# Reshaping a minibinder for a HicB family nuclease

Our target was a nuclease of the RNase H fold, HicB family.

Target sequence: MTRTFTAIVHKKNDIYIAECPEIGTVSQGYTIEEAVANLQEATELYLEEFPTQQSFRPILTTFEIAVHA

Starting minibinder sequence: SPRRRQTKEQYELLLSPFAREGFETEVEEASENELILSASKDGERAAAVYDIDTREARPDPSVPESELQEAFVRFMQRLAKRL

Co-folded model of the target and the binder:
């Protein structure tokens, strides 16, 4: 049995930062794959010590702003 | 130290799930080679001492044992092997 969690990844300089919004864990790596694998491990370790039954998925949306010219 | 600053920043990120749960979190530079990692909420505190060179975490001796302290230290010890 598995539980599915979200990974949000962005690049900062030479590294990738991966964040799990459901739990709040954050990890990094030199590749997207490494950052997500580290996030998975950190999230698994966290939930083993601090179990939670909360399970929700974030909603992705967009908004626009006016940009000066 | 660039390595100490990078390690401190990594642990600040790793404390984020505690902050999300309402803990006040801190990574303190205790010495050139040690960081103190802590989380506090509702009068309870957990803390671990992380050695940058050995990459090992141990309980902060100033914090009494509790379920929170034991879980916090185990989490940090298992993560320390990743940093």
């Amino acid at each position: 049995m598995t539980r599915t969690f979200t990974a949000i990844v962005h690049k900062k300089n030479d590294i990738y930062i991966a964040e799990c919004p459901e739990i709040g864990t954050v990890s990094q790596g030199y590749t997207i794959e490494e950052a997500v694998a580290n996030l998975q491990e950190a999230t698994e370790l966290y939930l083993e010590e601090f179990p939670t039954q909360q399970s929700f998925r974030p909603i992705l949306t967009t908004f626009e702003i006016a940009v000066h010219a | 130290s660039p390595r100490r600053r990078q390690t401190k920043e990594q642990y600040e990120l790793l404390l984020s799930p505690f902050a999300r749960e309402g803990f006040e979190t801190e990574v303190e530079e205790a010495s050139e080679n040690e960081l103190i990692l802590s989380a506090s909420k509702d009068g309870e505190r957990a803390a671990a001492v992380y050695d940058i060179d050995t990459r090992e975490a141990r309980p902060d001796p100033s914090v009494p044992e509790s379920e929170l302290q034991e879980a916090f230290v185990r989490f940090m010890q298992r993560l320390a092997k990743r940093l």

Every structure and outcome we will discuss was computed rather than measured.

## Arg20Asn and Phe75Met

In the presence of the binder replacements Arg20Asn and Phe75Met, predicted binding to the target was diminished. In the binder's first helix, Arg20 had hydrogen-bonded to the backbone of target Pro21. In its second helix, Phe75 had rested against target Leu45, Tyr46 and Glu49. This candidate could not be placed reliably, so we could only suspect the lost reach or the lost ring. We kept the starting design.

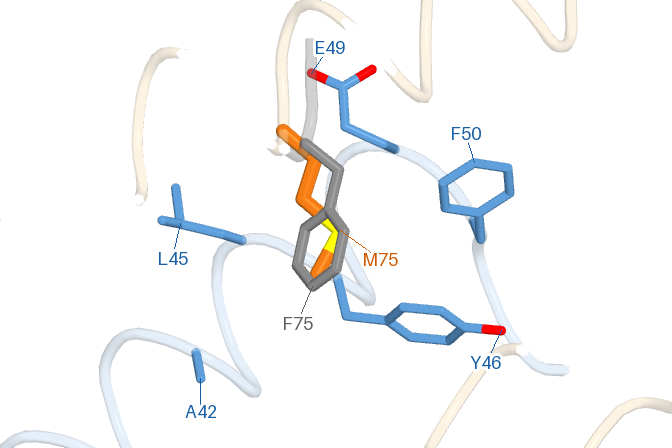
Phe75Met beside target Leu45, Tyr46 and Glu49, with the old side chain gray, the new one orange and target residues blue. These views use one predicted model apiece and draw its polar contacts as dashes; some don't hold up in repeat predictions, and the text doesn't count them.

## Ser16Phe and Phe72Pro

With Ser16Phe and Phe72Pro, modelled binding suffered badly. Ser16, in the first helix, had hydrogen-bonded to the backbone of target Gly24, while Phe72, in the second, had only grazed target Phe50. No dependable binding arrangement emerged. A phenylalanine side chain cannot supply that bond, and proline tends to disrupt helices, so either could have been responsible.

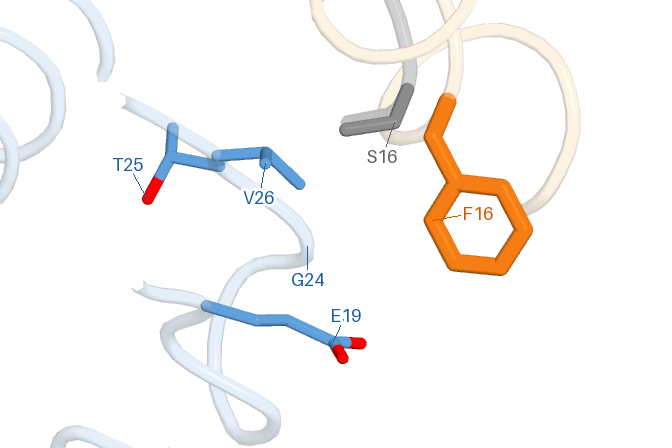
Ser16Phe near target Glu19, Gly24, Thr25 and Val26.

## Arg20Ser and Arg78Phe

The Arg20Ser and Arg78Phe candidate was predicted to bind the target far worse. Arg78, in the second helix, had lain against target Leu45 and formed salt bridges with Glu48 and Glu49. The new contacts were uncertain, but phenylalanine offered those acids no charge, and serine was probably too short to reach target Pro21.

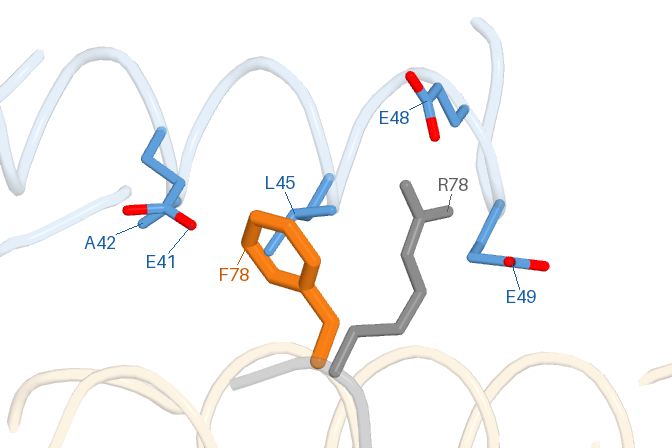
Arg78Phe, overlaid on the earlier pose, beside target Leu45, Glu48 and Glu49.

## Phe18Thr, Phe72Arg and Arg74Tyr

Judged against the best design so far, Phe18Thr, Phe72Arg and Arg74Tyr greatly diminished predicted binding. Phe18, in the first helix, had met the rings of target Tyr46 and Phe50, and Arg74, in the second, had paired with target Glu49. With both phenylalanines and that salt bridge gone, and no trustworthy placement, we had several plausible causes and could not separate them.

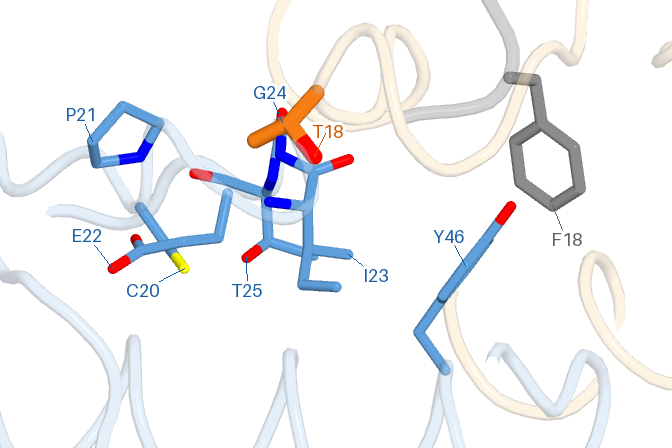
Phe18Thr, overlaid on the earlier pose, with target Ile23, Gly24, Thr25 and Tyr46.

## Arg20Ala and Arg82Tyr

Once Arg20Ala and Arg82Tyr were introduced, the modelled interaction weakened. Ala20 lost the hydrogen bond to target Pro21 and merely brushed Ile23 and Gly24. Tyr82, at the end of the second helix, still leaned on target Glu41, but without arginine's salt bridge. Staying near the target apparently did not compensate for losing polar interactions.

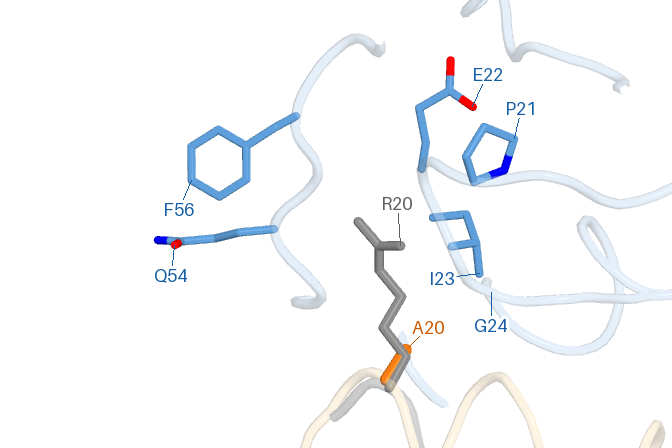
Arg20Ala beside target Pro21, Glu22, Ile23 and Gly24.

## Pro17Gln, Ala71Arg and Phe75Tyr

In the presence of Pro17Gln, Ala71Arg and Phe75Tyr, computed binding appeared diminished. Pro17, in the first helix, had nestled among target Ile23, Gly24, Thr25 and Tyr46, while Ala71, in the second, had touched target Phe50. All these replacements added bulk and polarity at a largely nonpolar surface, which may have hurt, although the new geometry remained unresolved.

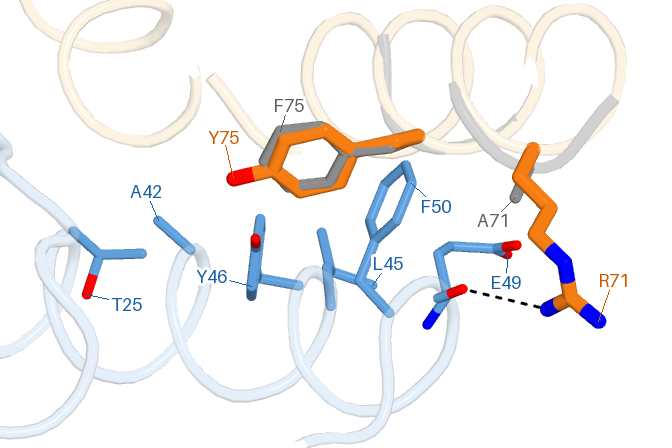
Phe75Tyr and Ala71Arg with target Leu45, Tyr46, Glu49 and Phe50.

## Leu13Phe, Pro17Phe and Ala71Tyr

As for Leu13Phe, Pro17Phe and Ala71Tyr, predicted binding suffered severely. Leu13, in the first helix, had sat against target Val26. Large rings now replaced both it and the compact Pro17 and Ala71. Crowding was a reasonable guess, though we had no reliable complex in which to check it.

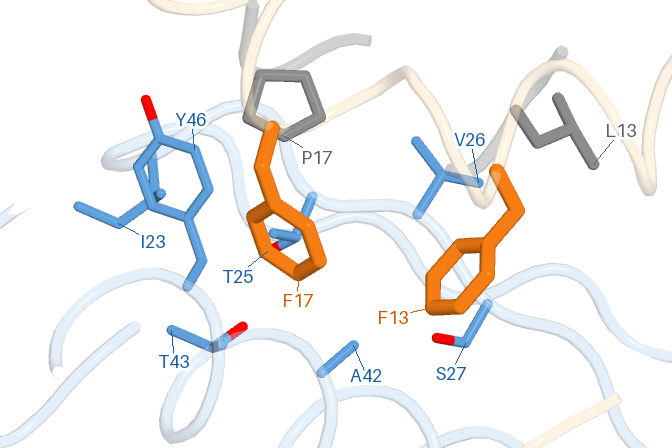
Pro17Phe and Leu13Phe, overlaid on the earlier pose, near target Ile23, Thr25, Val26 and Tyr46.

## Phe75Val and Arg78Lys

The Phe75Val and Arg78Lys candidate was expected to bind worse. Both original residues had contacted Leu45 and Glu49 on the target's helix, but their successors could not be located with confidence. Since valine stayed nonpolar and lysine stayed positive, size or shape probably mattered at one or both sites.

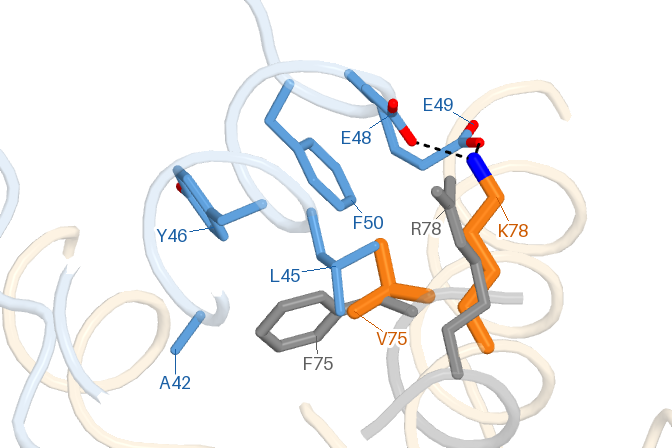
Phe75Val and Arg78Lys with target Leu45, Tyr46, Glu48 and Glu49.

## Pro17Ser, Ala71Ile and Arg78Ile

Judged against the best design so far, Pro17Ser, Ala71Ile and Arg78Ile conferred much poorer predicted binding. They removed the proline ring beside target Tyr46, added bulk beside Phe50 and took away the charge facing Glu48 and Glu49. The binding geometry was uncertain, but once again a large loss accompanied an uncharged residue at binder position 78.

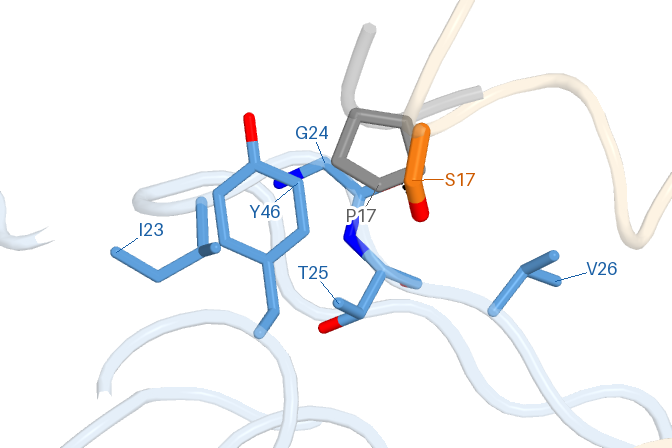
Pro17Ser among target Ile23, Gly24, Thr25 and Tyr46.

## Pro17His, Phe18Ile and Leu79Phe

Once Pro17His, Phe18Ile and Leu79Phe went in, the computed interaction weakened sharply. Pro17 and Phe18 had shared target Tyr46, and Leu79, in the second helix, had covered target Ala42. The altered shapes may have spoiled a close fit, though no credible arrangement emerged to show it. We were still working from the starting design.

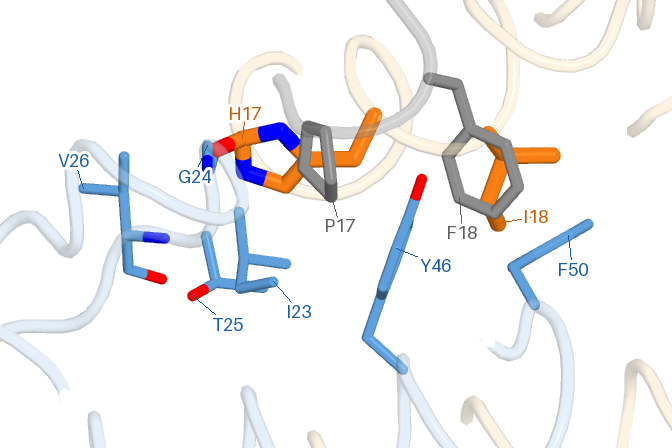
Pro17His and Phe18Ile with target Gly24, Thr25, Tyr46 and Phe50.

## Leu13Tyr and Ser16Ala

In the presence of Leu13Tyr and Ser16Ala, predicted binding was enhanced. Where leucine had reached only target Val26, Tyr13 also spread across Ile17 and Gln28 on the target's strands. Ala16 traded serine's hydrogen bond to target Gly24 for nonpolar contact with Val26. Broader coverage may have helped, as may alanine's preference for helices. We carried both replacements forward.

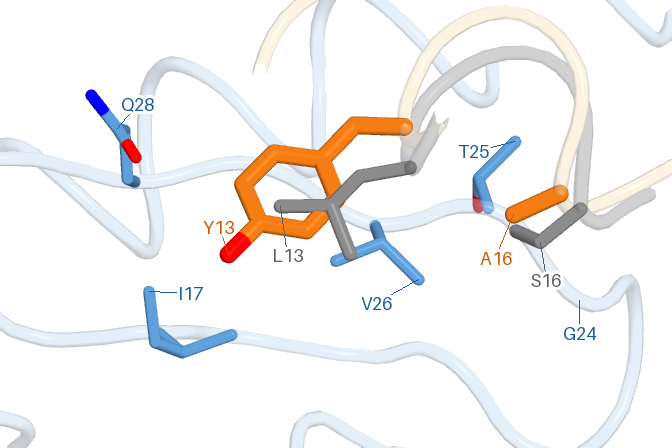
Leu13Tyr and Ser16Ala beside target Ile17, Gly24, Val26 and Gln28.

## Tyr13Val, Arg20Val and Leu79Ser

With Tyr13Val, Arg20Val and Leu79Ser, modelled binding suffered heavily. Val13 retained only target Val26. Val20 lay against target Ile23 and Gly24 without bonding to Pro21, and Ser79 hardly reached target Leu45, whereas leucine had covered it and Ala42.

Elsewhere, binder Glu9 lost its salt bridge to target Lys12, and binder Ala16 left target Val26. New contacts, including a hydrogen bond from binder Arg82 to the backbone of target Asn38, evidently did not compensate.

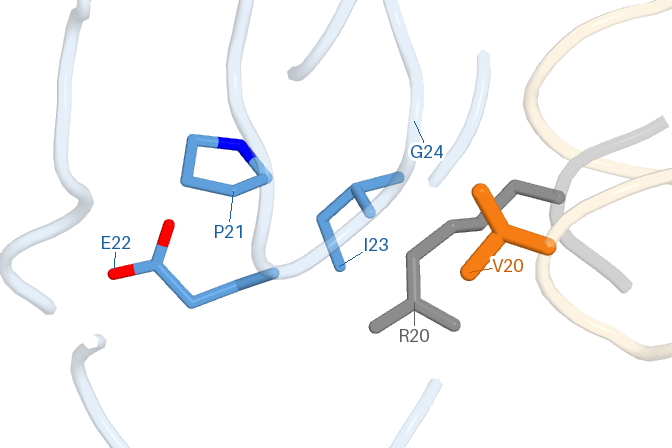
Arg20Val near target Pro21, Glu22, Ile23 and Gly24.

## Pro17Ser, Phe75Tyr and Arg82Lys

The Pro17Ser, Phe75Tyr and Arg82Lys candidate was predicted to bind far worse. Yet Ser17 formed a backbone-to-backbone hydrogen bond with target Gly24, Tyr75 added target Phe50, and Lys82 kept the salt bridge to target Glu41 while adding Leu45. Binder Glu9 lost its bridge to target Lys12, although binder Tyr13 gained a hydrogen bond there. The contacts did not explain so large a loss.

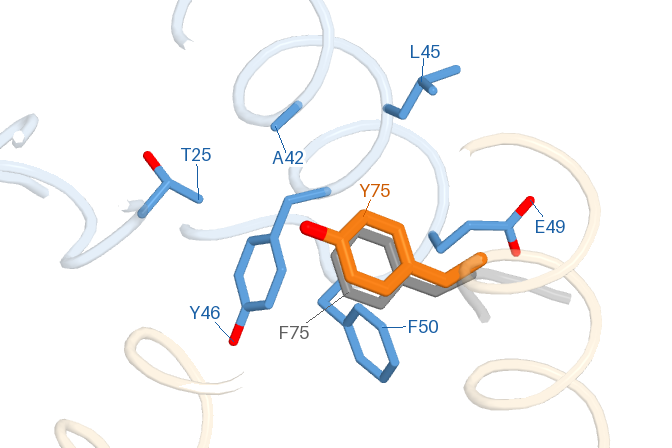
Phe75Tyr beside target Leu45, Tyr46, Glu49 and Phe50.

## Gln10Arg and Tyr11Gln

Judged against the best design so far, Gln10Arg and Tyr11Gln diminished computed binding. Both sat in the first helix. Gln10 had rested on target Gln28, which arginine only skimmed, and position 11 had no consistent target contact before or after. Binder Tyr13 also lost touch with target Ile17, suggesting an indirect effect on how the helix sat.

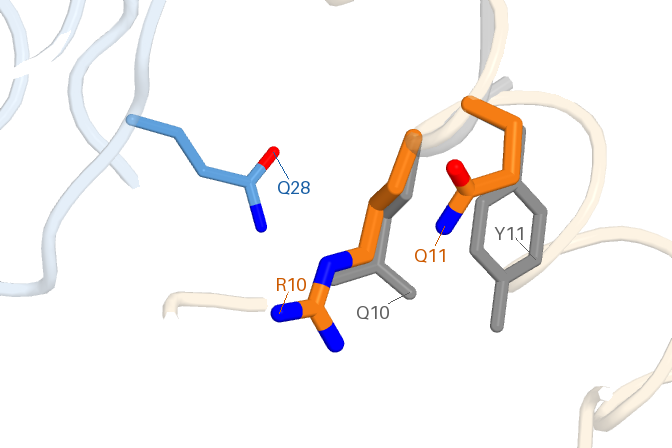
Gln10Arg and Tyr11Gln with target Gln28.

## Gln10Arg, Leu14His and Asp51Ser

Once Gln10Arg, Leu14His and Asp51Ser were introduced, the predicted interaction strengthened. Arg10 again only skimmed target Gln28. His14, in the first helix, lightly touched target Val26, Ser27 and Ala42, where leucine had made no lasting contact. Position 51, on the binder's third strand, stayed out of the interface.

The clearer gains lay elsewhere: binder Phe75, Arg82 and Leu83 picked up target Phe50, Leu45 and Asn38, respectively. Perhaps the binder had settled differently, but no single replacement could take the credit. We carried all three forward.

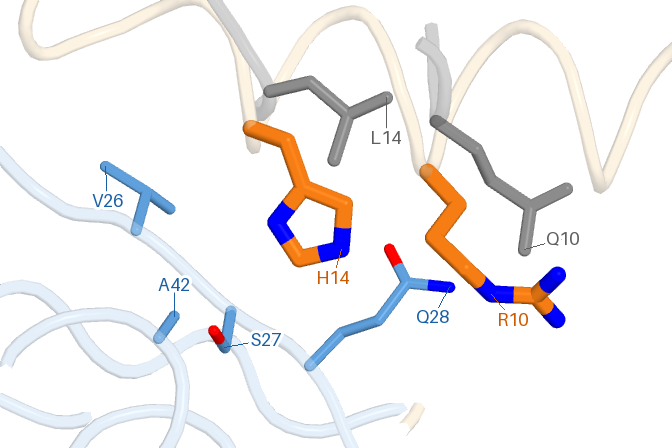
Gln10Arg and Leu14His near target Val26, Ser27, Gln28 and Ala42.

## Tyr13Leu and Leu83Ile

In the presence of Tyr13Leu and Leu83Ile, modelled binding appeared essentially unaffected. Leu13 kept target Val26 and Gln28 but lost Ile17. At the binder's tail, Ile83 preserved contact with target Asn38, Glu41 and Ala42, while binder Phe75 slipped off target Phe50. Tyrosine at 13 therefore seemed dispensable in this setting, a caution against crediting it alone for the earlier gain. We retained Tyr13 and Leu83.

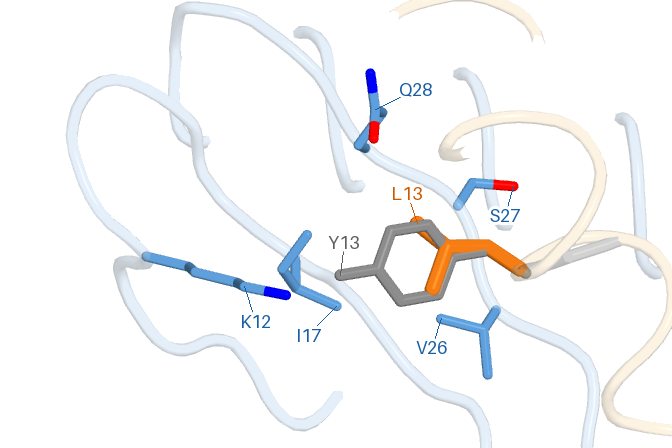
Tyr13Leu beside target Ile17, Val26 and Gln28.

## Phe72Asp and Arg82Met

As for Phe72Asp and Arg82Met, predicted binding suffered greatly, and the candidate had no well-defined placement. Methionine could not reproduce Arg82's salt bridge with target Glu41. Phe72 had scarcely met target Phe50, so any harm from aspartate might have come through disturbing the binder's own fold.

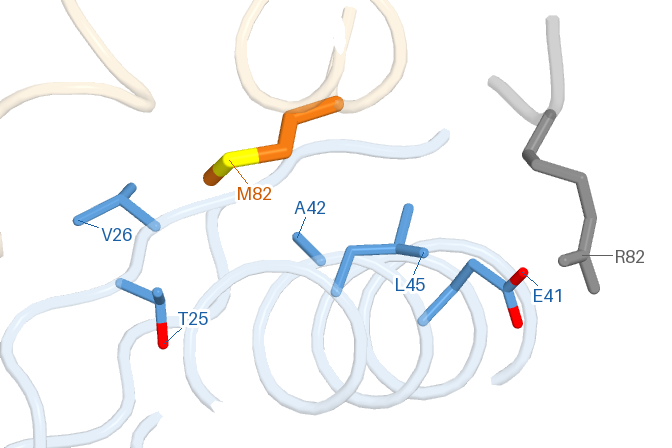
Arg82Met, overlaid on the earlier pose, with target Glu41, Ala42 and Leu45.

## Tyr13Gln, Arg20Lys and Arg74Val

The Tyr13Gln, Arg20Lys and Arg74Val candidate was computed to bind much worse. Gln13 held only target Val26. Arg20 had by now been hydrogen-bonding to the backbones of target Pro21 and Glu22, whereas lysine simply lay against Ile23 and Gly24, suggesting that those bonds needed arginine's forked tip. Val74 still touched target Glu49 but formed no salt bridge, and binder Leu83 lost target Glu41. We kept none of these replacements.

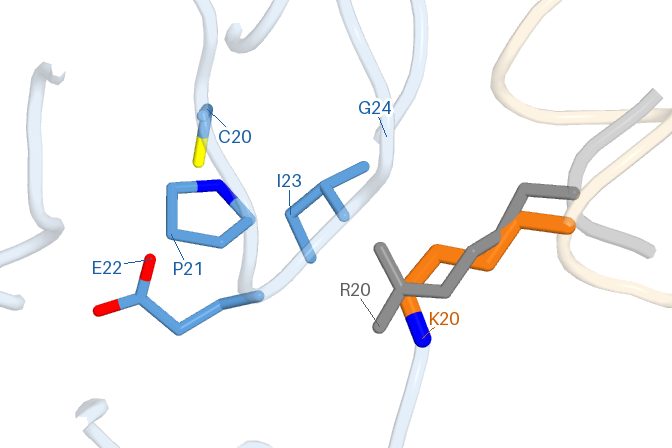
Arg20Lys beside target Pro21, Glu22, Ile23 and Gly24.

## What the predictions favored

The best design overall carried Gln10Arg, Leu13Tyr, Leu14His, Ser16Ala and Asp51Ser. It was predicted to bind far better than the start, with a confidently modelled interface.

Final sequence: SPRRRQTKERYEYHLAPFAREGFETEVEEASENELILSASKDGERAAAVYSIDTREARPDPSVPESELQEAFVRFMQRLAKRL

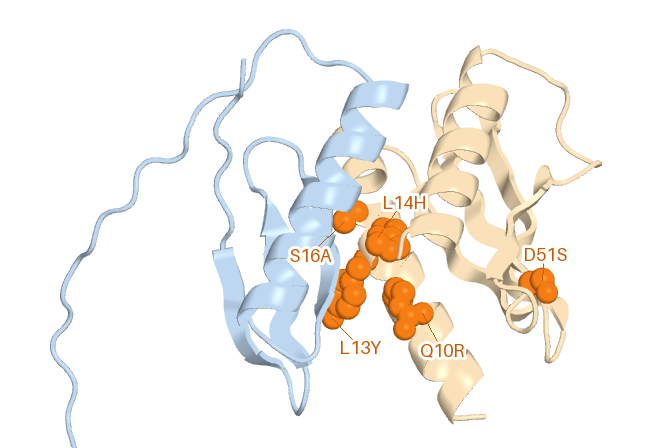
The whole final complex, with the target pale blue, the binder pale orange and side chains that differ from the start as orange spheres.

So what did this target want? Along the binder's first helix, the predictions favored tyrosine or leucine at 13, together with a small Ala16, over target Val26. They favored compact Pro17 and aromatic Phe18 against target Tyr46, and arginine at 20 to reach the backbone of target Pro21 and Glu22. Binder Glu9 supplied an acidic partner for target Lys12. Arg10, His14 and Ser51 were favored only as a group.

Along the second helix, they favored a nonpolar face of small Ala71, aromatic Phe75 and aliphatic Leu79 against target Ala42, Leu45, Tyr46 and Phe50, followed by leucine or isoleucine at 83. Beside that face, binder Arg74, Arg78 and Arg82 matched the target's acidic Glu41, Glu48 and Glu49.

Because replacements always came in groups, each positional lesson remained an inference. Taken together, the predictions argued against replacing those interface arginines, even with lysine, enlarging positions 17 or 71, exchanging the phenylalanines at 18, 72 or 75, or putting polar side chains at 17 or 79.